Side-chain swaps in a minibinder against a TRCF domain-containing protein

The target was a TRCF domain-containing protein from Gammaproteobacteria, possibly a single domain of it.

Target sequence: MLREPAQNLFHITELKLEANALGIKKIDFGRHGGRILFGAKPNVDVEKIIALIQGEPKVYKMEGGDKLRVIKEMAEGEERVKTLGKILEMLV

Starting binder sequence: SILLVLRALRELAEKYGLTIKARRARIRGREVDIYDVTFDVPEEEDPEDFINRIIEEVKRVIKRVMGLEAFALLRRLGGNRYQVFLWAVHN

The predicted pose of the binder on its target:
Amino acid sequence: MLREPAQNLFHITELKLEANALGIKKIDFGRHGGRILFGAKPNVDVEKIIALIQGEPKVYKMEGGDKLRVIKEMAEGEERVKTLGKILEMLV
Amino acid sequence: SILLVLRALRELAEKYGLTIKARRARIRGREVDIYDVTFDVPEEEDPEDFINRIIEEVKRVIKRVMGLEAFALLRRLGGNRYQVFLWAVHN
């Protein structure tokens, strides 16, 4: 029984709500990585951003003060959703 | 050290009207120096250009004094006032 597509839709909706609550403006993930763009008033503690980056410094970097760069192979959509979920969980 | 970086930033702070505070935090078992830079964007300046210039100039000072690359997190405080947190990445 294929339950994953329906479960992924509910999970993606939850992730979008969490991202909005953190002040994230845009999420642009692809096969070879991506970027999370913060809005003008991110609802994120700077120490949590630092903790995320220091935990995996080859994967996460900040660009221009408002973009979290994600350097990771995410060929499948499930990998992109999982990675986003991990990031949001660490930032809340 | 924090004091050496703050001393090196003094001229930049006077030039651009920056308020700079530093603190040390322990994150994932490491001490991290965090520089909190607050400023107003002048009316005649484009906010994006001015903010990016401040970020890059502070990063250059941190790299010159400490030999470390820095990251930034930007936050608008309201109106033309902005806050940038900068911290150095240790290898």

All structures were computed, and every effect came from comparing modelled interfaces rather than from measurement.

The first variant changed binder arginine 75 to lysine and arginine 76 to lysine. Arg75 had grazed target Ala40 and Pro42, while Arg76 lay against Ala40 and shared a backbone hydrogen bond with it. Set against the starting design, the variant showed superior predicted binding and became the reference. Lys76 kept the same contacts, but Lys75 packed on Pro42 and hydrogen-bonded to the backbone of target Val44. Its slimmer tip may fit this loop better than arginine's.

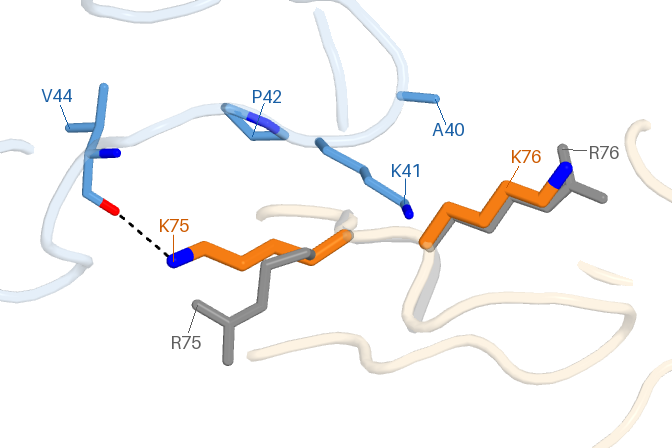
Arginines 75 and 76 to lysine beside target Ala40, Lys41, Pro42 and Val44, with old side chains gray, new ones orange and target residues blue. These views use one predicted model apiece and draw its polar contacts as dashes; the description keeps to bonds found in a majority of the models.

Next came arginine 23 to histidine and lysine 75 to isoleucine, replacing a salt bridge to target Glu47 and the link to Val44. Once these were introduced, the binder was predicted to be much weaker. His23 only brushed Glu47, and Ile75 only brushed target Ala40. Either lost polar contact could have been responsible.

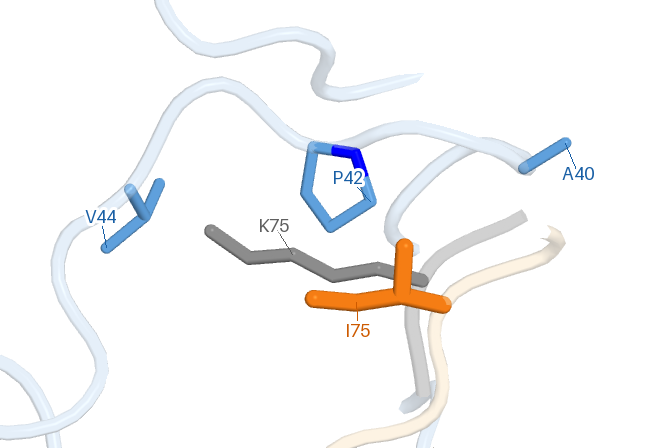
Lysine 75 to isoleucine, with target Ala40, Pro42 and Val44.

Leucine 73 to phenylalanine was paired with phenylalanine 85 to serine. On neighboring binder strands, both original residues had touched target Val46, and Leu73 also reached Ile49. With these swaps, predicted affinity fell sharply. No reliable binding arrangement emerged, possibly because a small polar serine left Val46 poorly covered.

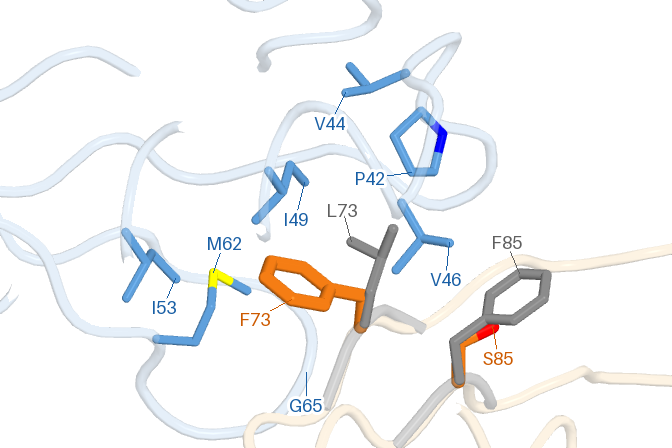
Leucine 73 to phenylalanine and phenylalanine 85 to serine, overlaid on the earlier design's pose near target Val46, Ile49 and Met62.

Another variant combined arginine 28 to asparagine with valine 32 to leucine. Arg28, in a loop, had rested on target Ala51, Gln54 and Gly55, and Val32 on Ile50. In modelled binding, the pair left the binder on par with the reference and was not kept. Asn28 traded packing for a hydrogen bond to the Ala51 backbone, perhaps an even exchange, while Leu32 still covered Ile50.

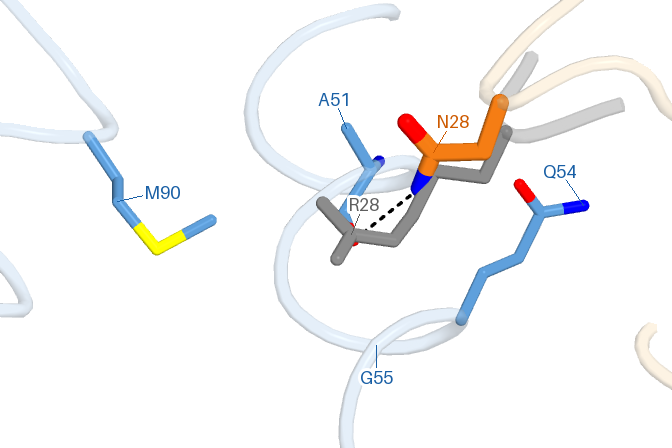
Arginine 28 to asparagine, with target Ala51, Gln54 and Gly55.

Alanine 25 to lysine was tested with leucine 74 to alanine. Ala25 had scarcely reached target Glu47, while Leu74 lay on Gly65, bonded backbone to backbone. As a result of the swaps, predicted affinity increased, and this became the reference. Lys25 packed on Glu47 and formed a salt bridge with it, the likeliest source of the gain. Ala74 preserved the Gly65 contacts, and binder Lys76 now also touched target Lys41.

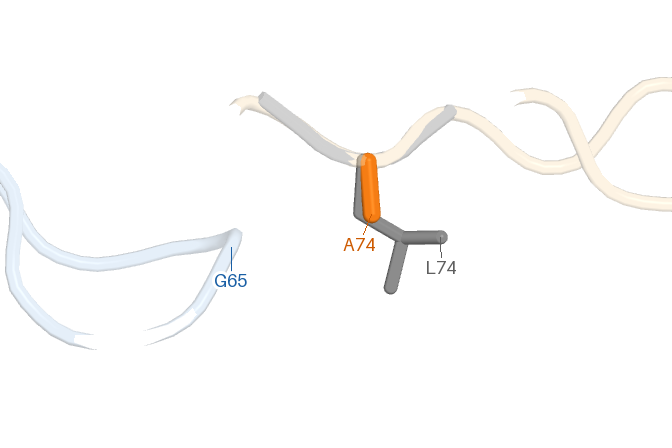
Leucine 74 to alanine, with target Gly65.

Leucine 73 to phenylalanine was then combined with valine 89 to leucine. Leu73 had contacted target Val46 and Ile49, and Val89, in a loop, Gln54. Compared with the reference, the variant was computed to bind better and replaced it. Leu89 stayed on Gln54, whereas Phe73 added target Phe38, Pro42 and Val44 to leucine's contacts. The ring probably filled this hydrophobic patch more completely, which suggested that Ser85 had caused the earlier loss.

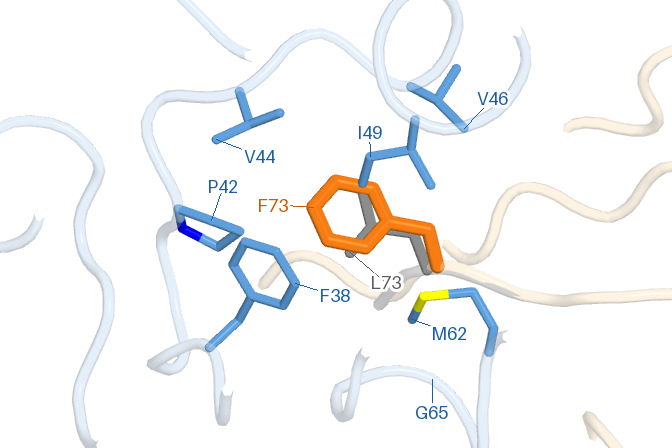
Leucine 73 to phenylalanine, among target Phe38, Pro42, Val44, Val46 and Ile49.

Lysine 75 to leucine and lysine 76 to glutamine altered the residues facing target Pro42 and Val44, and Ala40 and Lys41, respectively. Once both were in place, the binder was modelled as far weaker. Gln76 retained its predecessor's contacts. Leu75 still met Pro42 but could not hydrogen-bond to Val44, which binder Phe73 also stopped touching, so position 75 was the likelier cause.

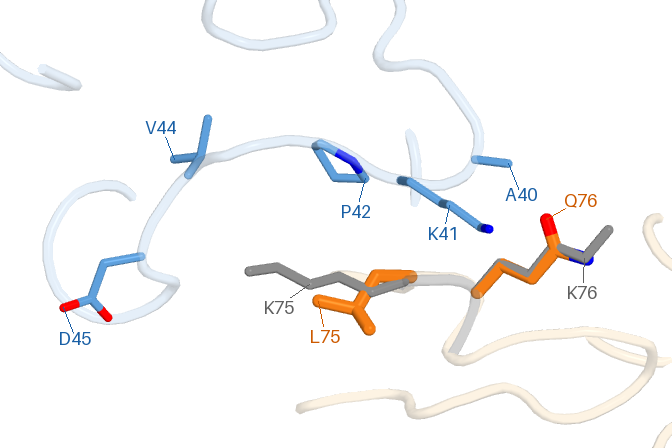
Lysine 75 to leucine and lysine 76 to glutamine, with target Ala40, Lys41, Pro42 and Val44.

Arginine 23 to tyrosine was paired with alanine 74 to serine. Arg23 had formed a salt bridge with target Glu47, and Ala74 had adjoined Gly65. With these swaps, predicted affinity stayed about where it was, and the reference stood. Tyr23 merely grazed target Val46, while Ser74 added a hydrogen bond to the Gly65 backbone. That bond may have offset the lost bridge, or binder Lys25 may have sufficed for Glu47.

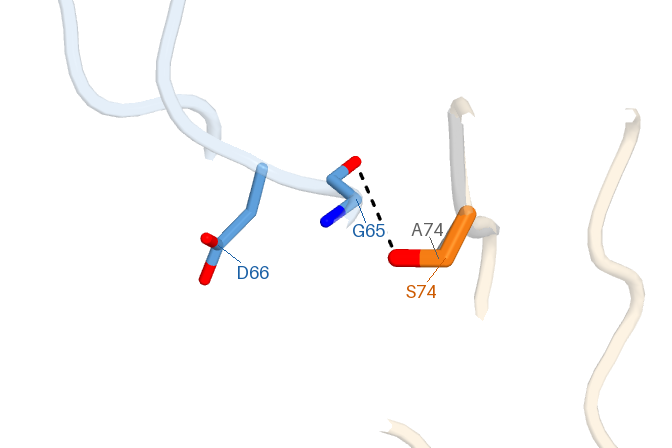
Alanine 74 to serine, with target Gly65 and Asp66.

Arginine 28 to alanine and lysine 75 to glutamate replaced residues touching target Ala51, Gln54 and Gly55, and Pro42 and Val44, respectively. In predicted binding, the variant was inferior to the reference. Ala28 reached only Ala51, Glu75 only Pro42, and binder Phe73 lost Val44. Reduced packing may have contributed, as may glutamate's inability to donate a hydrogen bond to the Val44 backbone.

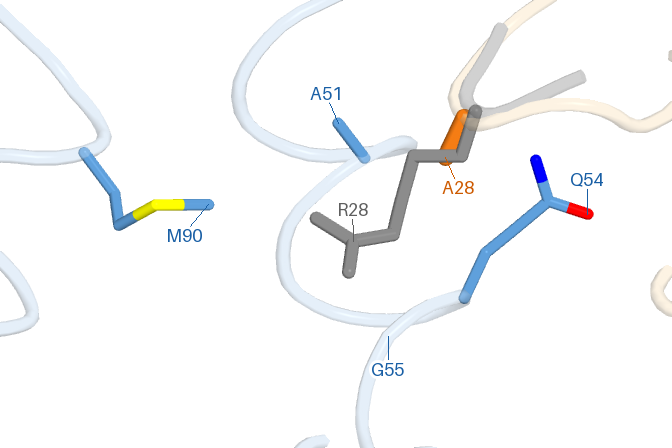
Arginine 28 to alanine, with target Ala51, Gln54 and Gly55.

Lysine 25 to leucine and lysine 75 to phenylalanine replaced the binder's partners for target Glu47 and the Val44 backbone. As a result, predicted affinity decreased steeply. The binder could not be placed with confidence, plausibly because neither hydrophobic side chain could supply lysine's polar interactions.

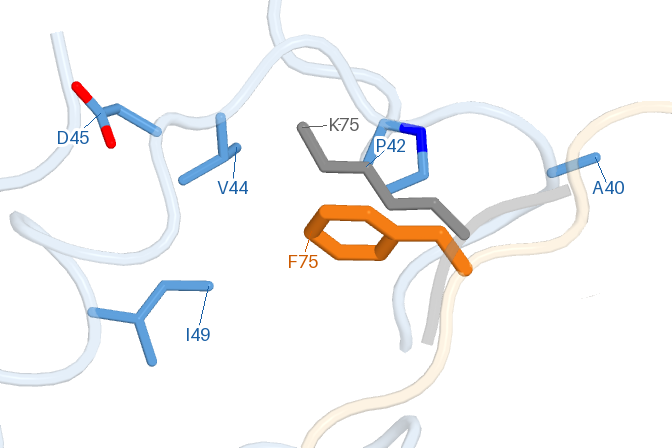
Lysine 75 to phenylalanine, with target Ala40, Pro42, Val44 and Asp45.

Phenylalanine 73 to aspartate accompanied lysine 75 to isoleucine. Phe73 had filled the target's hydrophobic patch, with Lys75 bonded to Val44 alongside. Set against the reference, the variant showed far poorer predicted binding. Its placement was uncertain, but a charge in that patch would probably be costly, and isoleucine could not replace lysine's hydrogen bond.

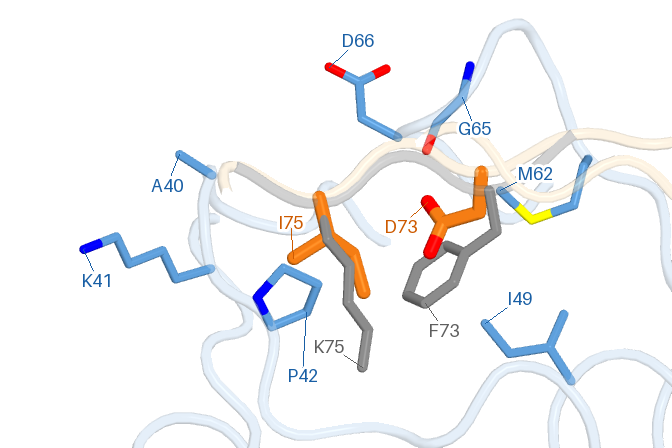
Phenylalanine 73 to aspartate and lysine 75 to isoleucine, overlaid on the earlier design's pose near target Ala40, Pro42 and Ile49.

Phenylalanine 73 to threonine and phenylalanine 85 to leucine changed two rings that had both touched target Val46. Once they were introduced, the binder was expected to be much weaker. No trustworthy complex was obtained, and the smaller side chains presumably left the hydrophobic center underfilled.

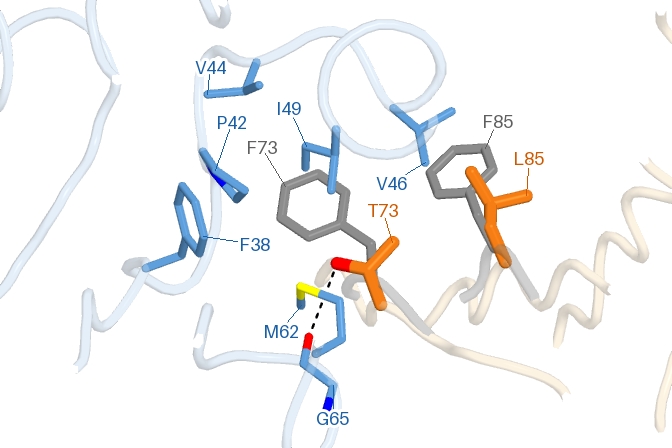
Phenylalanine 73 to threonine and phenylalanine 85 to leucine, near target Phe38, Val46 and Ile49.

Valine 32 to leucine, at the contact with target Ile50, was next joined by phenylalanine 73 to methionine in the hydrophobic patch. With this pair, computed affinity fell substantially. Leu32 kept Ile50. Met73 retained most of the ring's partners, exchanging target Val44 for Met62, and binder Lys76 lost Lys41. Because Leu32 had appeared tolerated earlier, the flexible methionine was the likelier cause, although the contacts hardly explained so large a drop.

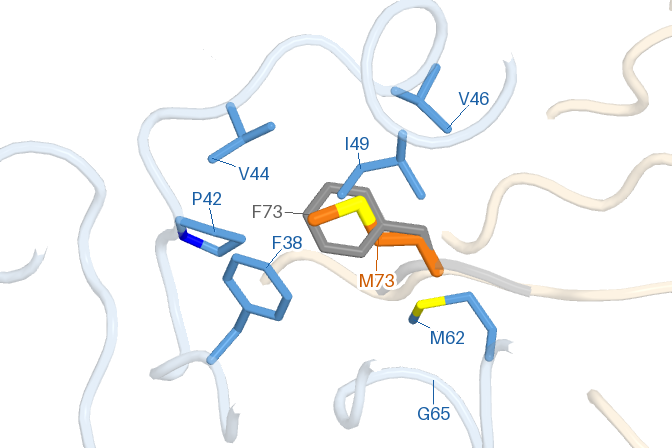
Phenylalanine 73 to methionine, with target Phe38, Pro42, Val44, Val46, Ile49 and Met62.

Valine 32 to asparagine was combined with alanine 72 to glutamine. Val32 had covered target Ile50, and Ala72 had lightly touched Met62, Gly64 and Gly65. In modelled binding, the variant was far inferior to the reference. Asn32 hydrogen-bonded to target Gln54 and Gln72 to the Gly64 backbone, while binder Arg28 and Trp87 also gained contacts. These apparently did not make up for position 32 leaving Ile50 and binder Phe71 leaving target Lys61 and Met62.

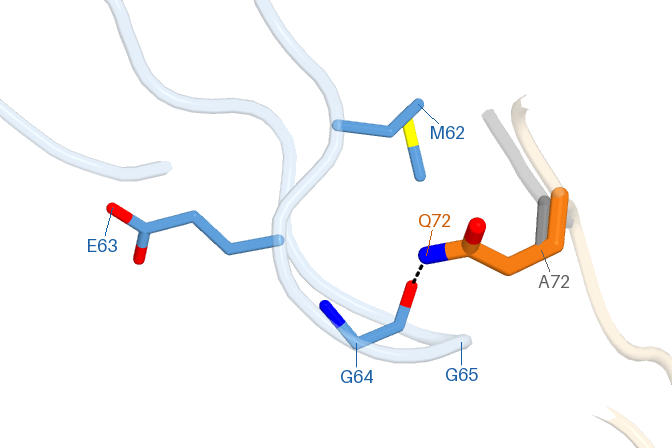
Alanine 72 to glutamine, with target Met62, Glu63, Gly64 and Gly65.

Lysine 25 to leucine was paired with phenylalanine 71 to arginine. Lys25 had paired with target Glu47, and Phe71 had lain across Ile53, Lys61 and Met62. As a result of the swaps, predicted affinity decreased greatly. Leu25 touched Glu47 without a salt bridge, and Arg71 kept Met62 but lost Ile53 and brought positive charge close to Lys61. Both changes probably worsened the charge match.

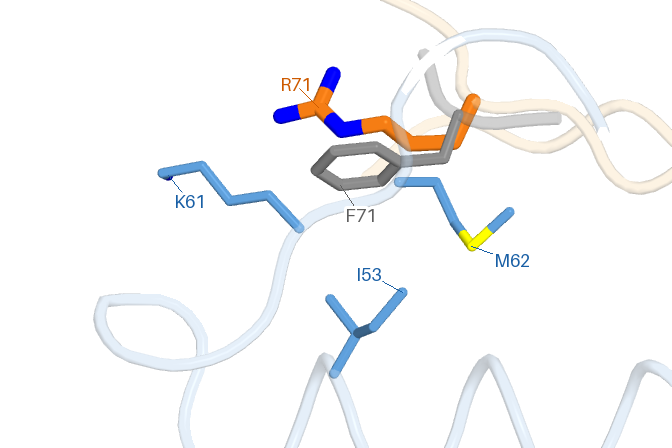
Phenylalanine 71 to arginine, with target Ile53, Lys61 and Met62.

Arginine 28 to tyrosine came with phenylalanine 73 to leucine. Arg28 had spanned target Ala51, Gln54 and Gly55, and Phe73 the hydrophobic patch. Compared with the reference, the variant was predicted to bind less well. Tyr28 lost Ala51, Leu73 reached only target Val46 and Ile49, and binder Phe71 lost Lys61. The reversal was consistent with the ring at 73 having driven the earlier gain.

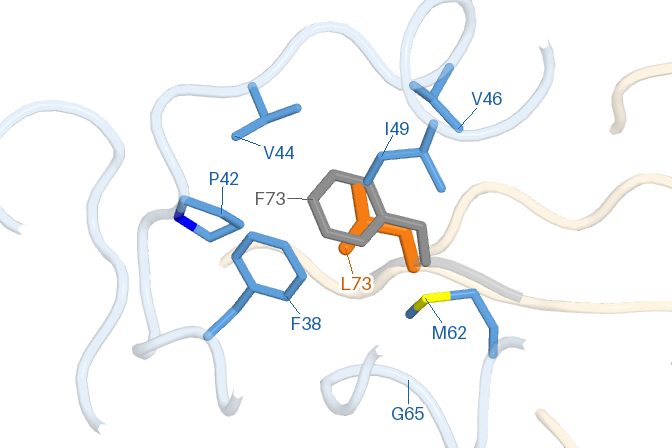
Phenylalanine 73 to leucine, with target Phe38, Pro42, Val44, Val46 and Ile49.

Valine 32 to alanine and lysine 75 to methionine altered the contacts with target Ile50 and with Pro42 and Val44. Once these were introduced, the binder was computed to be much weaker. Ala32 no longer reached Ile50, and Met75 touched Pro42 without bonding to Val44. Binder Arg28 and Phe73 also lost contacts, though Trp87 gained target Ile53. Methionine resembles lysine in shape, so the missing amine may have mattered, alongside the uncovered Ile50.

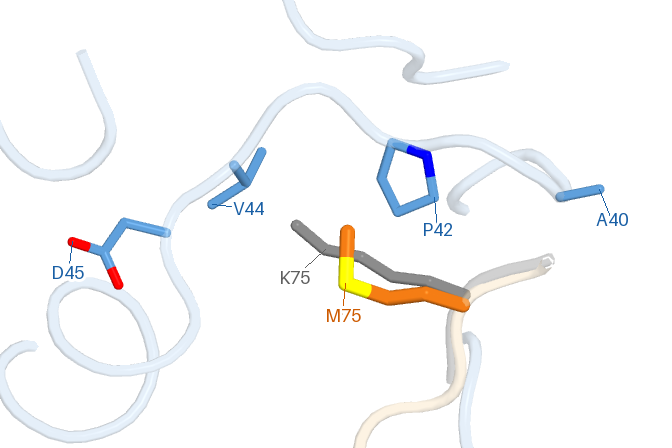
Lysine 75 to methionine, with target Ala40, Pro42, Val44 and Asp45.

The best design overall carried Lys25, Phe73, Ala74, Lys75, Lys76 and Leu89. It had a confidently modelled interface and was predicted to bind far better than the starting design.

Final binder sequence: SILLVLRALRELAEKYGLTIKARRKRIRGREVDIYDVTFDVPEEEDPEDFINRIIEEVKRVIKRVMGLEAFAFAKKLGGNRYQVFLWALHN

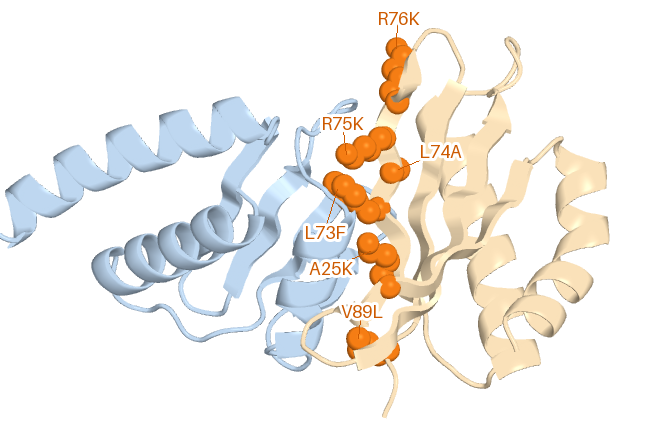
The final complex, with the target pale blue, the binder pale orange and side chains differing from the start as orange spheres.

The predictions favored an aromatic center: binder Phe73 against target Phe38, Pro42, Val44, Val46 and Ile49, Phe85 on Val46, and Phe71 across Ile53, Lys61 and Met62. Binder Trp87, Ile27 and Ile34 added hydrophobic packing around target Ile50 but were never varied, and valine or leucine at 32 also covered that residue. At the edges, the predictions favored Lys75 for the target's Val44 backbone and Lys25 for Glu47. Binder positions 74 and 76 bonded to Gly65 and Ala40 through their backbones and, like 23 and 28, seemed more permissive.

The predictions disfavored hydrophobic or acidic residues at binder position 75, leucine at 25, smaller or polar side chains at 32, 73 and 85, and positive charge near target Lys61. Because every variant carried two swaps, these individual preferences remained inferences.